Q: What is the target, and what is the binder? The two starting sequences are these.
Target: MSHSDSIAPLPGQREFEAGKYDRALPLLLPVAQDGHAEAQCMIGCIYQLGLGSAAPDFHEAIAWYRRAAALGYGVASNNLAGMYLSGSGVPVDRDRARQLYEQARSQGFIGGIIDD
Starting binder: MLTKKEKIEKIAKYVKELFPDEPMYYLLILIGNIIDGIEPLDKKAKKQKKKILKHPDIKAILED

Predicted complex (target, then binder):
Amino acid sequence: MSHSDSIAPLPGQREFEAGKYDRALPLLLPVAQDGHAEAQCMIGCIYQLGLGSAAPDFHEAIAWYRRAAALGYGVASNNLAGMYLSGSGVPVDRDRARQLYEQARSQGFIGGIIDD
Amino acid sequence: MLTKKEKIEKIAKYVKELFPDEPMYYLLILIGNIIDGIEPLDKKAKKQKKKILKHPDIKAILED
Repeated sequence: MSHSDSIAPLPGQREFEAGKYDRALPLLLPVAQDGHAEAQCMIGCIYQLGLGSAAPDFHEAIAWYRRAAALGYGVASNNLAGMYLSGSGVPVDRDRARQLYEQARSQGFIGGIIDD
Repeated sequence: MLTKKEKIEKIAKYVKELFPDEPMYYLLILIGNIIDGIEPLDKKAKKQKKKILKHPDIKAILED
């Protein structure tokens, strides 16, 4: 165990990327509660898909994505847009999804352009 | 018959190889939407979906 795990990966990021979601979640929760947008987005993903031992919980996923999106994290806005397209935890709303994709792009997430 | 969770887990390694620069939590959601038949609105996700669906091992997993 070396001196710091905060420079590149977040606590729990390595576990998340290895698919070890039951190990990742307890490591991610404290940093997400402290306002780390990437950790909030990872937790949202775990709840949206029901990864590891978690059952899917769309309302929990939306809450975490909204927190991360409010901090300007474009991937969270992108993932939330997808939930409006599918009606997962919210009524289907394609206009709202379009707005969230545009928000994601303004927040630095490349690929939020729709409609030709 | 694989569950959605099992399909996501099996597909994730192939998709990360296809798009190594994308965050895993973006890719996992993209895979989940493909499984659910949710058509992406954005051009990037549409291109990524096309590339994913060309992969024979991913197609096999999706078709169960």

A: The target is a Sel1 repeat family protein from Cyanophyceae, possibly one domain of a longer chain. Sel1 repeats are pairs of helices that stack side by side. The binder is a minibinder of 64 residues. Structures and outcomes here are all computed, not measured: each sequence change is judged by how a structure prediction model rates the resulting interface.

Q: Where on the target does the binder sit?

A: It sits on a mostly greasy surface. Target helices supply Phe16, Tyr21, Cys41, Met42, Cys45, Leu49 and Leu85, with Glu38 as a charged neighbor. Two loops frame this surface, one at residues 50 to 54 and one at 109 to 115, and both offer exposed backbone. In the starting model, the binder's helix 2 fills the middle with Met24, Tyr25, Leu28 and Ile29. Its helix 1 brings Lys5 and Ile8 to the first loop and Leu49. The binder's Ile38, Leu41 and Asp42, in a loop, and Lys43 and Lys44, in helix 3, cover Leu85 and the second loop.

Q: Take the binder's loop first. What does the replacement isoleucine 38 to leucine do?

A: This mutant is more likely to bind than the starting design, by the model, so it becomes the template. Ile38 touches the target's Leu85 and Ser86, while Leu38 keeps only Ser86. The two side chains are equally greasy and alike in size, and the contacts don't explain the gain.

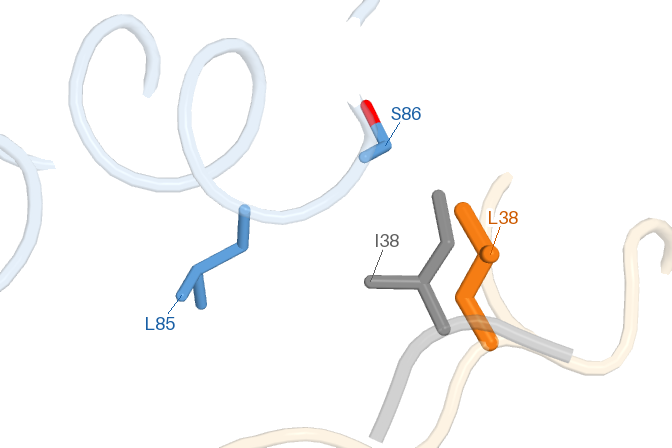
Isoleucine 38 to leucine near target Leu85 and Ser86, with the old side chain in gray, the new one in orange and the target's residues in blue. Each close-up shows one of several predicted models, with close polar atoms joined by dashes; a bond that most other predictions lack is treated as absent in the text.

Q: Now two replacements in helix 3: lysine 43 to arginine and lysine 44 to serine?

A: By the model, the pair is less likely to bind, and the template stays. Lys43 pairs its charge with the target's Asp115, and its backbone bonds with that of Ile113. Arg43 keeps the backbone bond and still touches Asp115, but the salt bridge is gone. Lys44 hydrogen-bonds to the backbone of the target's Ile110; Ser44 loses that and keeps only Gly111, probably because serine is so much shorter. The two effects can't be separated here.

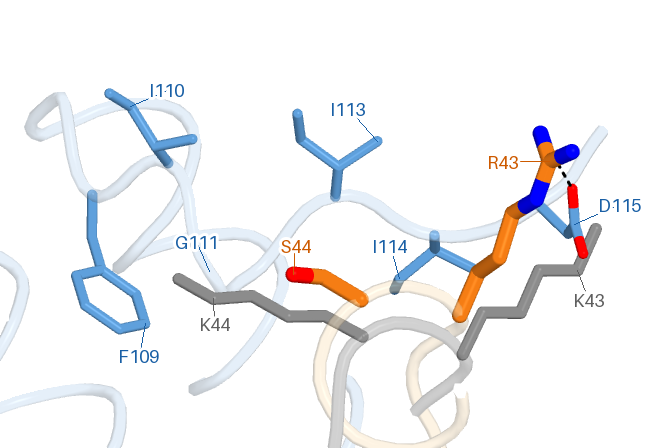
Lysine 43 to arginine and lysine 44 to serine near target Ile110, Gly111, Ile113 and Asp115.

Q: What about isoleucine 8 to leucine, in helix 1, together with leucine 41 to tyrosine, in the loop?

A: The model rates this mutant much less likely to bind, so neither replacement is kept. Leu8 touches the target's Leu49 just as Ile8 does. Tyr41 even adds Arg98 and Tyr101 to the Leu85 and Ile114 that Leu41 already reaches. Nearby, the binder's Asp42 lets go of Gly112. More contact does not mean a better design here, and the contacts leave the size of the drop unexplained.

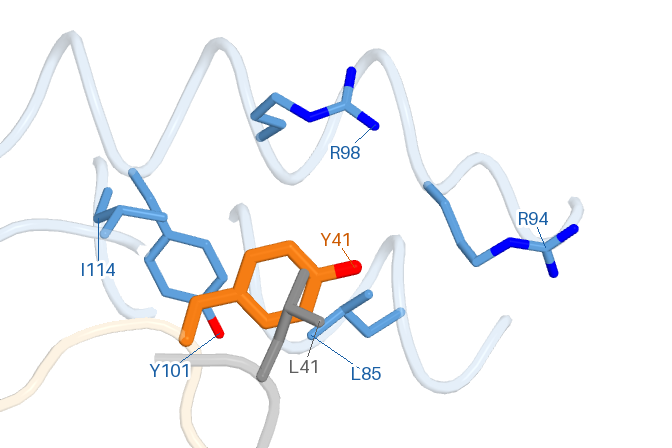
Leucine 41 to tyrosine near target Leu85, Arg98, Tyr101 and Ile114.

Q: And leucine 28 to phenylalanine, in helix 2, with leucine 41 to glutamine?

A: Much less likely to bind, by the model; the template holds. Leu28 sits among the target's Phe16, Tyr21 and Cys45. Phe28 gives up Phe16 and picks up Leu51. Gln41 keeps Leu85 and hydrogen-bonds to the target's Arg94, but it loses Ile114. A polar side chain may suit this greasy spot poorly, though the bulkier Phe28 could be just as much to blame.

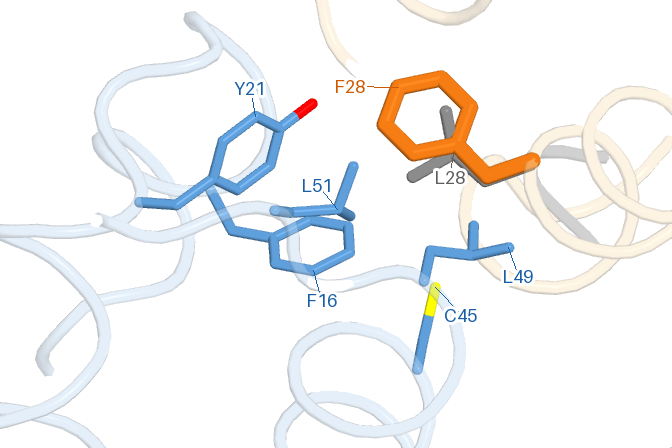
Leucine 28 to phenylalanine near target Phe16, Tyr21, Cys45 and Leu51.

Q: Isoleucine 8 to valine, with methionine 24 to phenylalanine in helix 2?

A: This mutant is less likely to bind, by the model, and is set aside. Val8 has only a faint hold on the target's Leu49, as its shorter side chain would suggest. Phe24 keeps the target's Phe16 and adds Glu17, so its own contacts show no loss. Elsewhere, the binder's Lys5 drops its hydrogen bond to the backbone of Gly50. The blame can't be divided between the two.

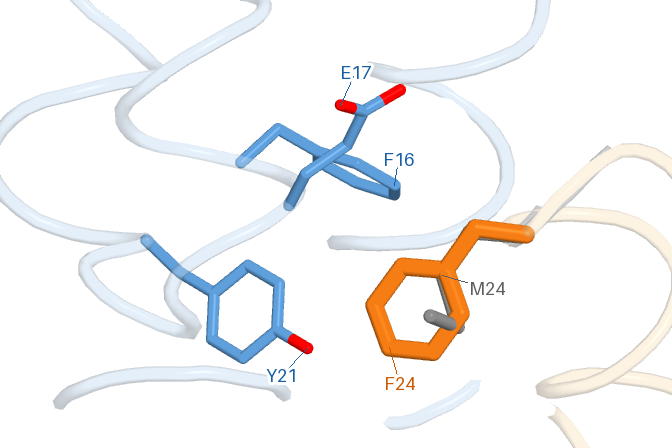
Methionine 24 to phenylalanine near target Phe16, Glu17 and Tyr21.

Q: Lysine 5 to isoleucine and isoleucine 8 to leucine, both in helix 1?

A: Again less likely to bind, by the model, and the template is unchanged. The side chain of Lys5 hydrogen-bonds to the target's backbone at Gly50 and Gly52. Ile5 only grazes that loop, and a greasy side chain cannot make such bonds, which probably costs something. Leu8 stays on the target's Leu49. Because the two replacements come together, the loss at position 5 is a likely cause, not a proven one.

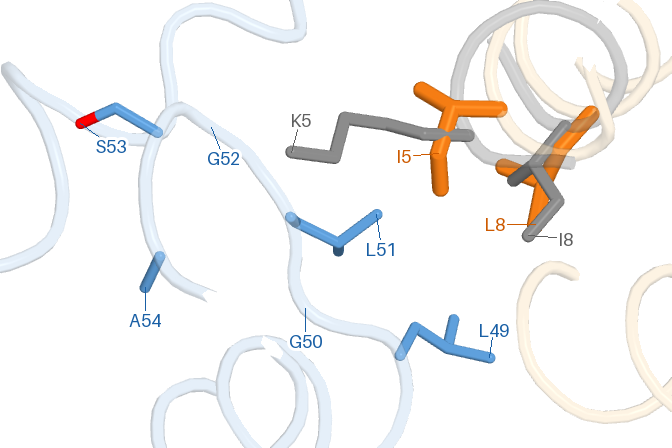
Lysine 5 to isoleucine and isoleucine 8 to leucine near target Leu49, Gly50, Leu51 and Gly52.

Q: Leucine 41 to glycine, alone?

A: The model finds this mutant less likely to bind, so Leu41 remains. This time the effect belongs to position 41. Glycine has no side chain to fill the space, and the firm contacts with the target's Leu85 and Ile114 fade to a light touch. The neighboring Lys43 also loses its backbone bond with Ile113 and its contact with Asp115. The likely reason is the missing greasy bulk.

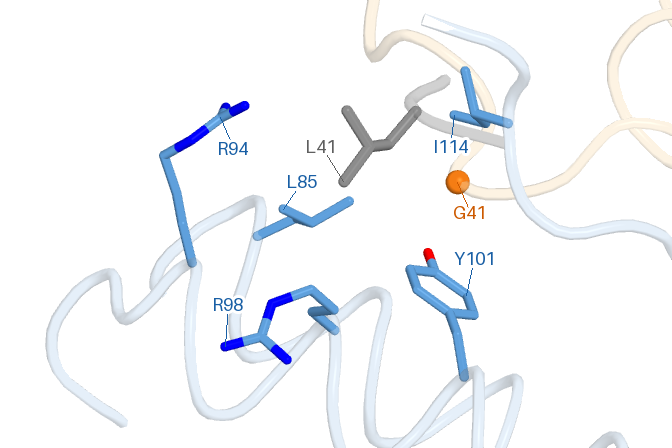
Leucine 41 to glycine near target Leu85, Tyr101 and Ile114.

Q: Back to helix 2: tyrosine 25 to glutamine, with isoleucine 29 to valine?

A: More likely to bind, by the model. Gln25 and Val29 are both carried forward, joining Leu38 in the template. Tyr25 touches many target residues and hydrogen-bonds to Glu38 and Tyr73. Gln25 keeps Phe16, Cys41, Met42, Cys45 and the bond to Tyr73, and its backbone now bonds to Asn79. Val29 drops the target's Cys45 and Leu49 but keeps Gln48 and Asn79. Overall contact shrinks, so it doesn't explain the gain, and neither replacement can claim it yet.

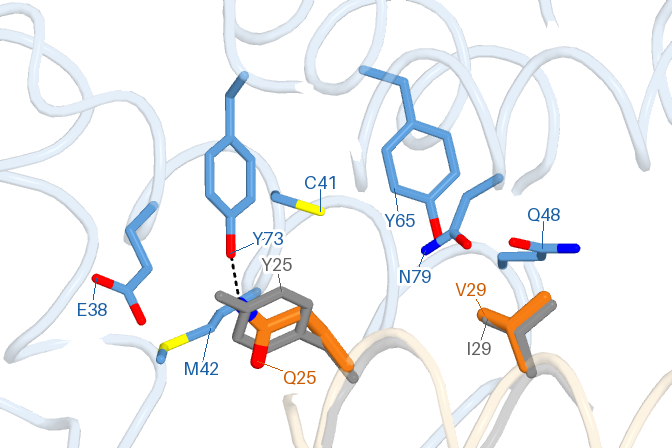
Tyrosine 25 to glutamine and isoleucine 29 to valine near target Glu38, Met42, Gln48, Tyr73 and Asn79.

Q: From that template, glutamine 25 to methionine?

A: Less likely to bind, by the model, so Gln25 stays. Met25 still touches the target's Phe16, Cys41, Met42, Cys45 and Tyr73, and the backbone bond to Asn79 survives. What disappears is the side chain's hydrogen bond to Tyr73, which methionine is poorly suited to make. That is the likeliest reason for the drop.

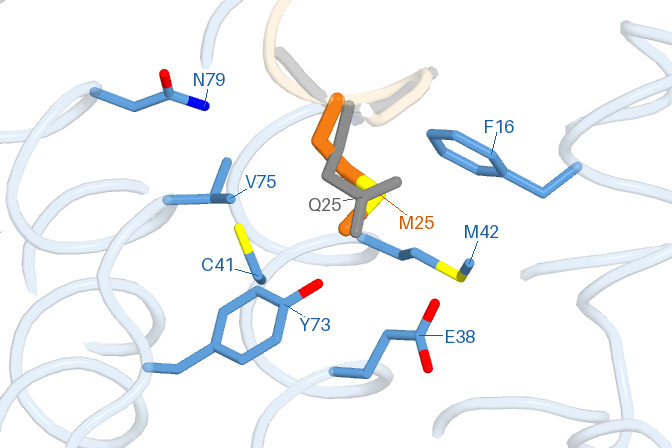
Glutamine 25 to methionine near target Phe16, Cys41, Met42, Tyr73 and Asn79.

Q: Leucine 28 to alanine, with lysine 43 to glutamate?

A: This pair is less likely to bind, by the model, and is not kept. Ala28 loses the target's Phe16 and Tyr21 and only brushes Cys45 and Leu49. Glu43 has no lasting contact, where Lys43 has a backbone bond with Ile113 and rests on Asp115. Two negative charges near each other should repel, which may be why. The shares of the two replacements stay open.

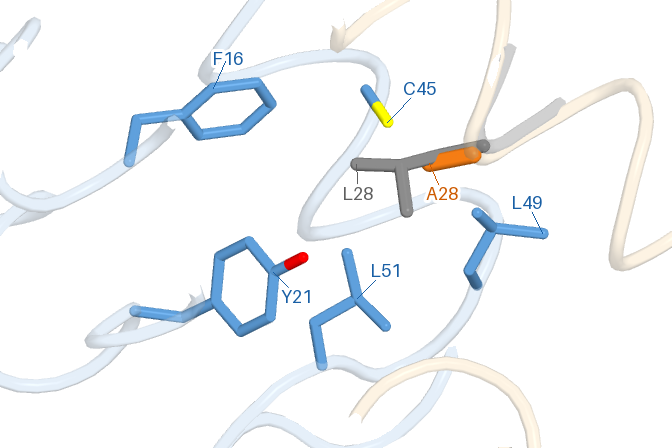
Leucine 28 to alanine near target Phe16, Tyr21, Cys45 and Leu49.

Q: Leucine 28 to alanine without the change at 43?

A: Still less likely to bind, by the model, and Leu28 is retained. The same contacts with the target's Phe16 and Tyr21 vanish, so alanine at 28 is harmful by itself in these predictions. It is probably too small to fill the greasy pocket. This does not clear Glu43, whose separate effect remains unknown.

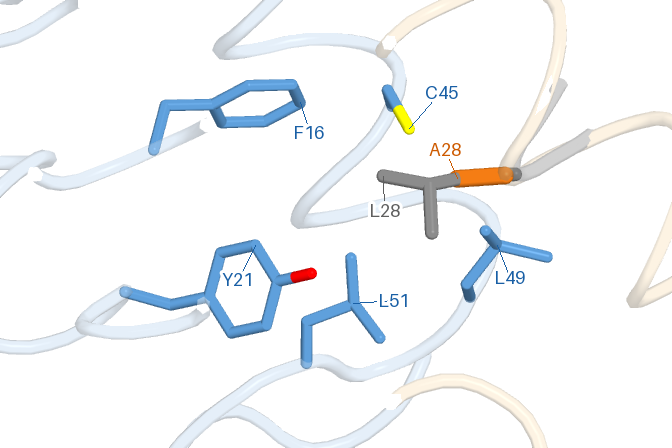
Leucine 28 to alanine, as a single replacement, near target Phe16, Tyr21, Cys45 and Leu49.

Q: Two prolines: isoleucine 8 to proline in helix 1 and glycine 32 to proline in helix 2?

A: By the model, this mutant is much less likely to bind, and the template stays. Both prolines touch the target's Leu49, yet the whole binder shifts. Gln25 loses Phe16 and Cys41, and Lys5 trades its bond at Gly50 for contact with Ser53. Proline tends to disrupt helices, which may underlie the shift, but which proline matters more is unclear.

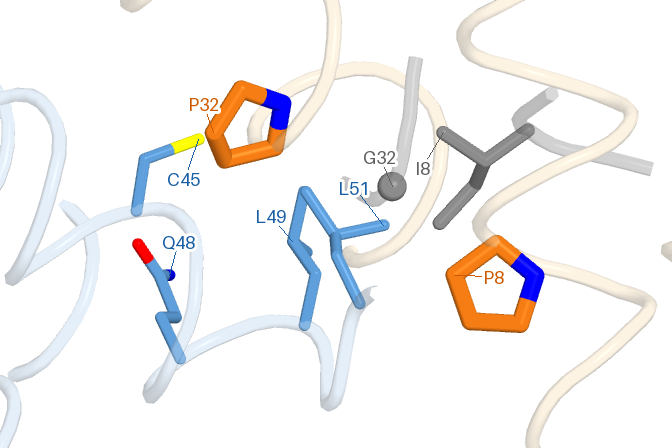
Isoleucine 8 to proline and glycine 32 to proline near target Cys45, Gln48, Leu49 and Leu51.

Q: Lysine 44 to glutamine?

A: About as likely to bind, by the model, so there is no reason to replace the template. In the current template, Lys44 simply rests on the target's Gly111. Gln44 does too, and its side chain adds a hydrogen bond to that residue's backbone. The positive charge does not seem essential here.

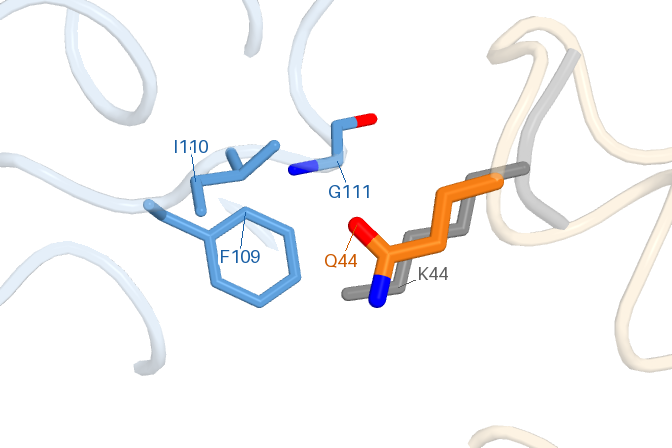
Lysine 44 to glutamine near target Phe109, Ile110 and Gly111.

Q: Isoleucine 8 to arginine, with alanine 45 to valine in helix 3?

A: Less likely to bind, by the model; both are dropped. Arg8 stays against the target's Leu49 and adds a hydrogen bond to its backbone. Residue 45 has no lasting target contact before or after. Asp42 does lose Gly112, but the contacts offer no clear reason for the decline.

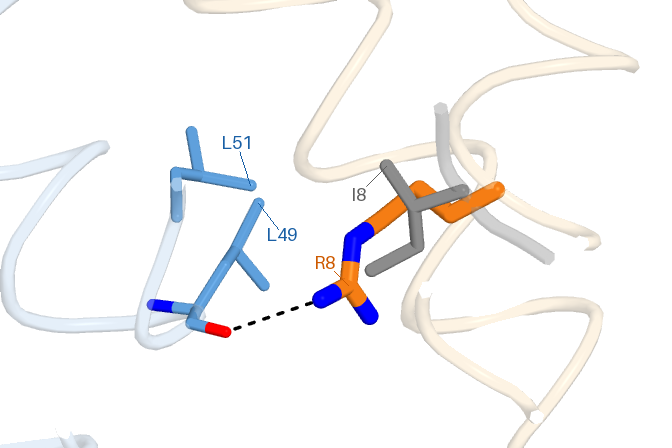
Isoleucine 8 to arginine near target Leu49 and Leu51.

Q: Aspartate 42 to leucine, at the end of the loop?

A: The model makes this one much less likely to bind, and Asp42 stays. Asp42 touches the target's Gly112, whereas Leu42 finds no lasting partner. The binder also shifts: Leu38 leaves Leu85 and Ser86, and Leu41 leaves Leu85. The contacts show what is lost, but not why leucine sets it off.

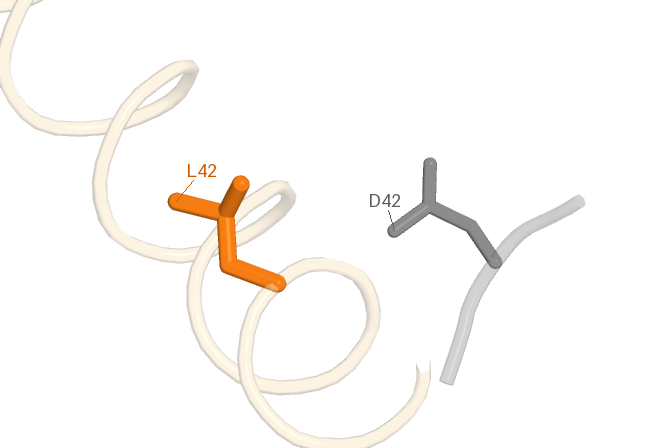
Aspartate 42 to leucine, with the old binder laid onto the new pose and no target residue close enough to draw.

Q: Aspartate 42 to tyrosine instead?

A: About equally likely to bind, by the model, so the template is not replaced. Tyr42 gives up Gly112 and rests on the target's Tyr101, a plausible match of two aromatic rings. A negative charge at 42 is therefore not required, and its absence alone can't explain the trouble with leucine.

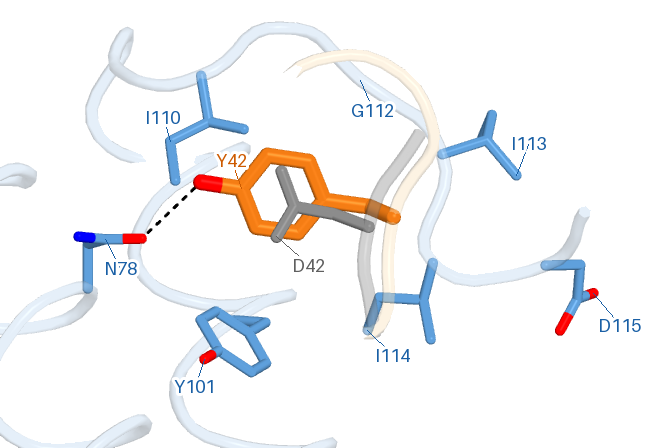
Aspartate 42 to tyrosine near target Tyr101, Gly112 and Ile113.

Q: Glutamine 25 to tyrosine, restoring the original residue but keeping Val29?

A: No real difference: it is as likely to bind as the template, by the model, and Gln25 stays. Tyr25 regains the target's Glu38 and Val75 and keeps the hydrogen bond to Tyr73, as well as the backbone bond to Asn79. Since either residue serves at 25, the earlier gain seems to lean on Val29, though valine is never tried alone.

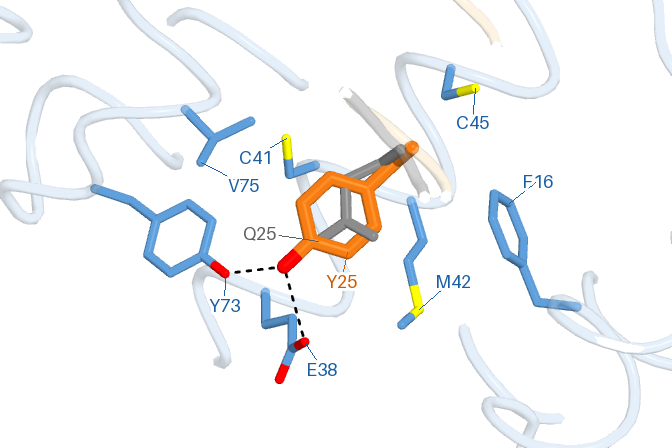
Glutamine 25 to tyrosine near target Phe16, Glu38, Met42, Tyr73 and Val75.

Q: Which design stands as the best, then?

A: It is the template carrying Gln25, Val29 and Leu38, and the model makes it much more likely to bind than the starting design.
Best design: MLTKKEKIEKIAKYVKELFPDEPMQYLLVLIGNIIDGLEPLDKKAKKQKKKILKHPDIKAILED

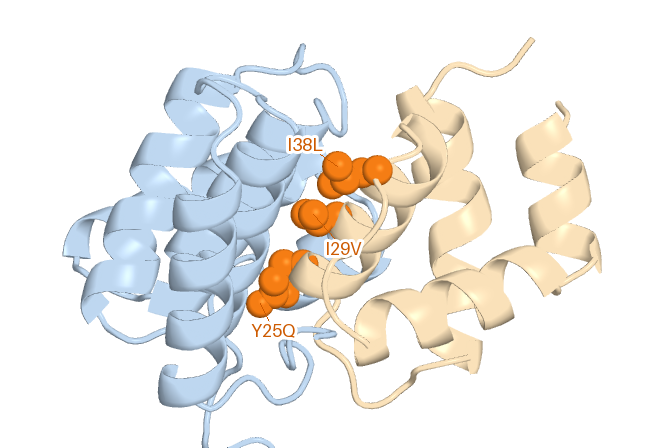
The whole complex, with the target in pale blue, the binder in pale orange, and Gln25, Val29 and Leu38 as orange spheres.

Q: What does this target want from a binder?

A: The predictions favor greasy side chains of the right size in the middle. Leu28 should stay: alanine alone is worse, and phenylalanine does badly in a pair. Leu41 should stay too: glycine alone is worse, and tyrosine and glutamine fare badly in pairs. Leucine beats isoleucine at 38, and valine looks preferable at 29, with less certainty.

Position 25 favors a side chain that can hydrogen-bond to the target's Tyr73; glutamine and tyrosine serve equally, methionine less well. At the loops, Lys5 and Lys43 look worth keeping, the first for backbone bonds at Gly50 and Gly52, the second near Asp115, though their replacements are tested only in pairs. Position 44 accepts lysine or glutamine, and 42 accepts aspartate or tyrosine but not leucine.

Ile8 is the safest choice against Leu49, since every mutant that changes it does worse, always with a second replacement present. The predictions also advise against prolines in the helices, and against judging a replacement by its number of contacts: some that gain contacts do worse, and some that lose them do better.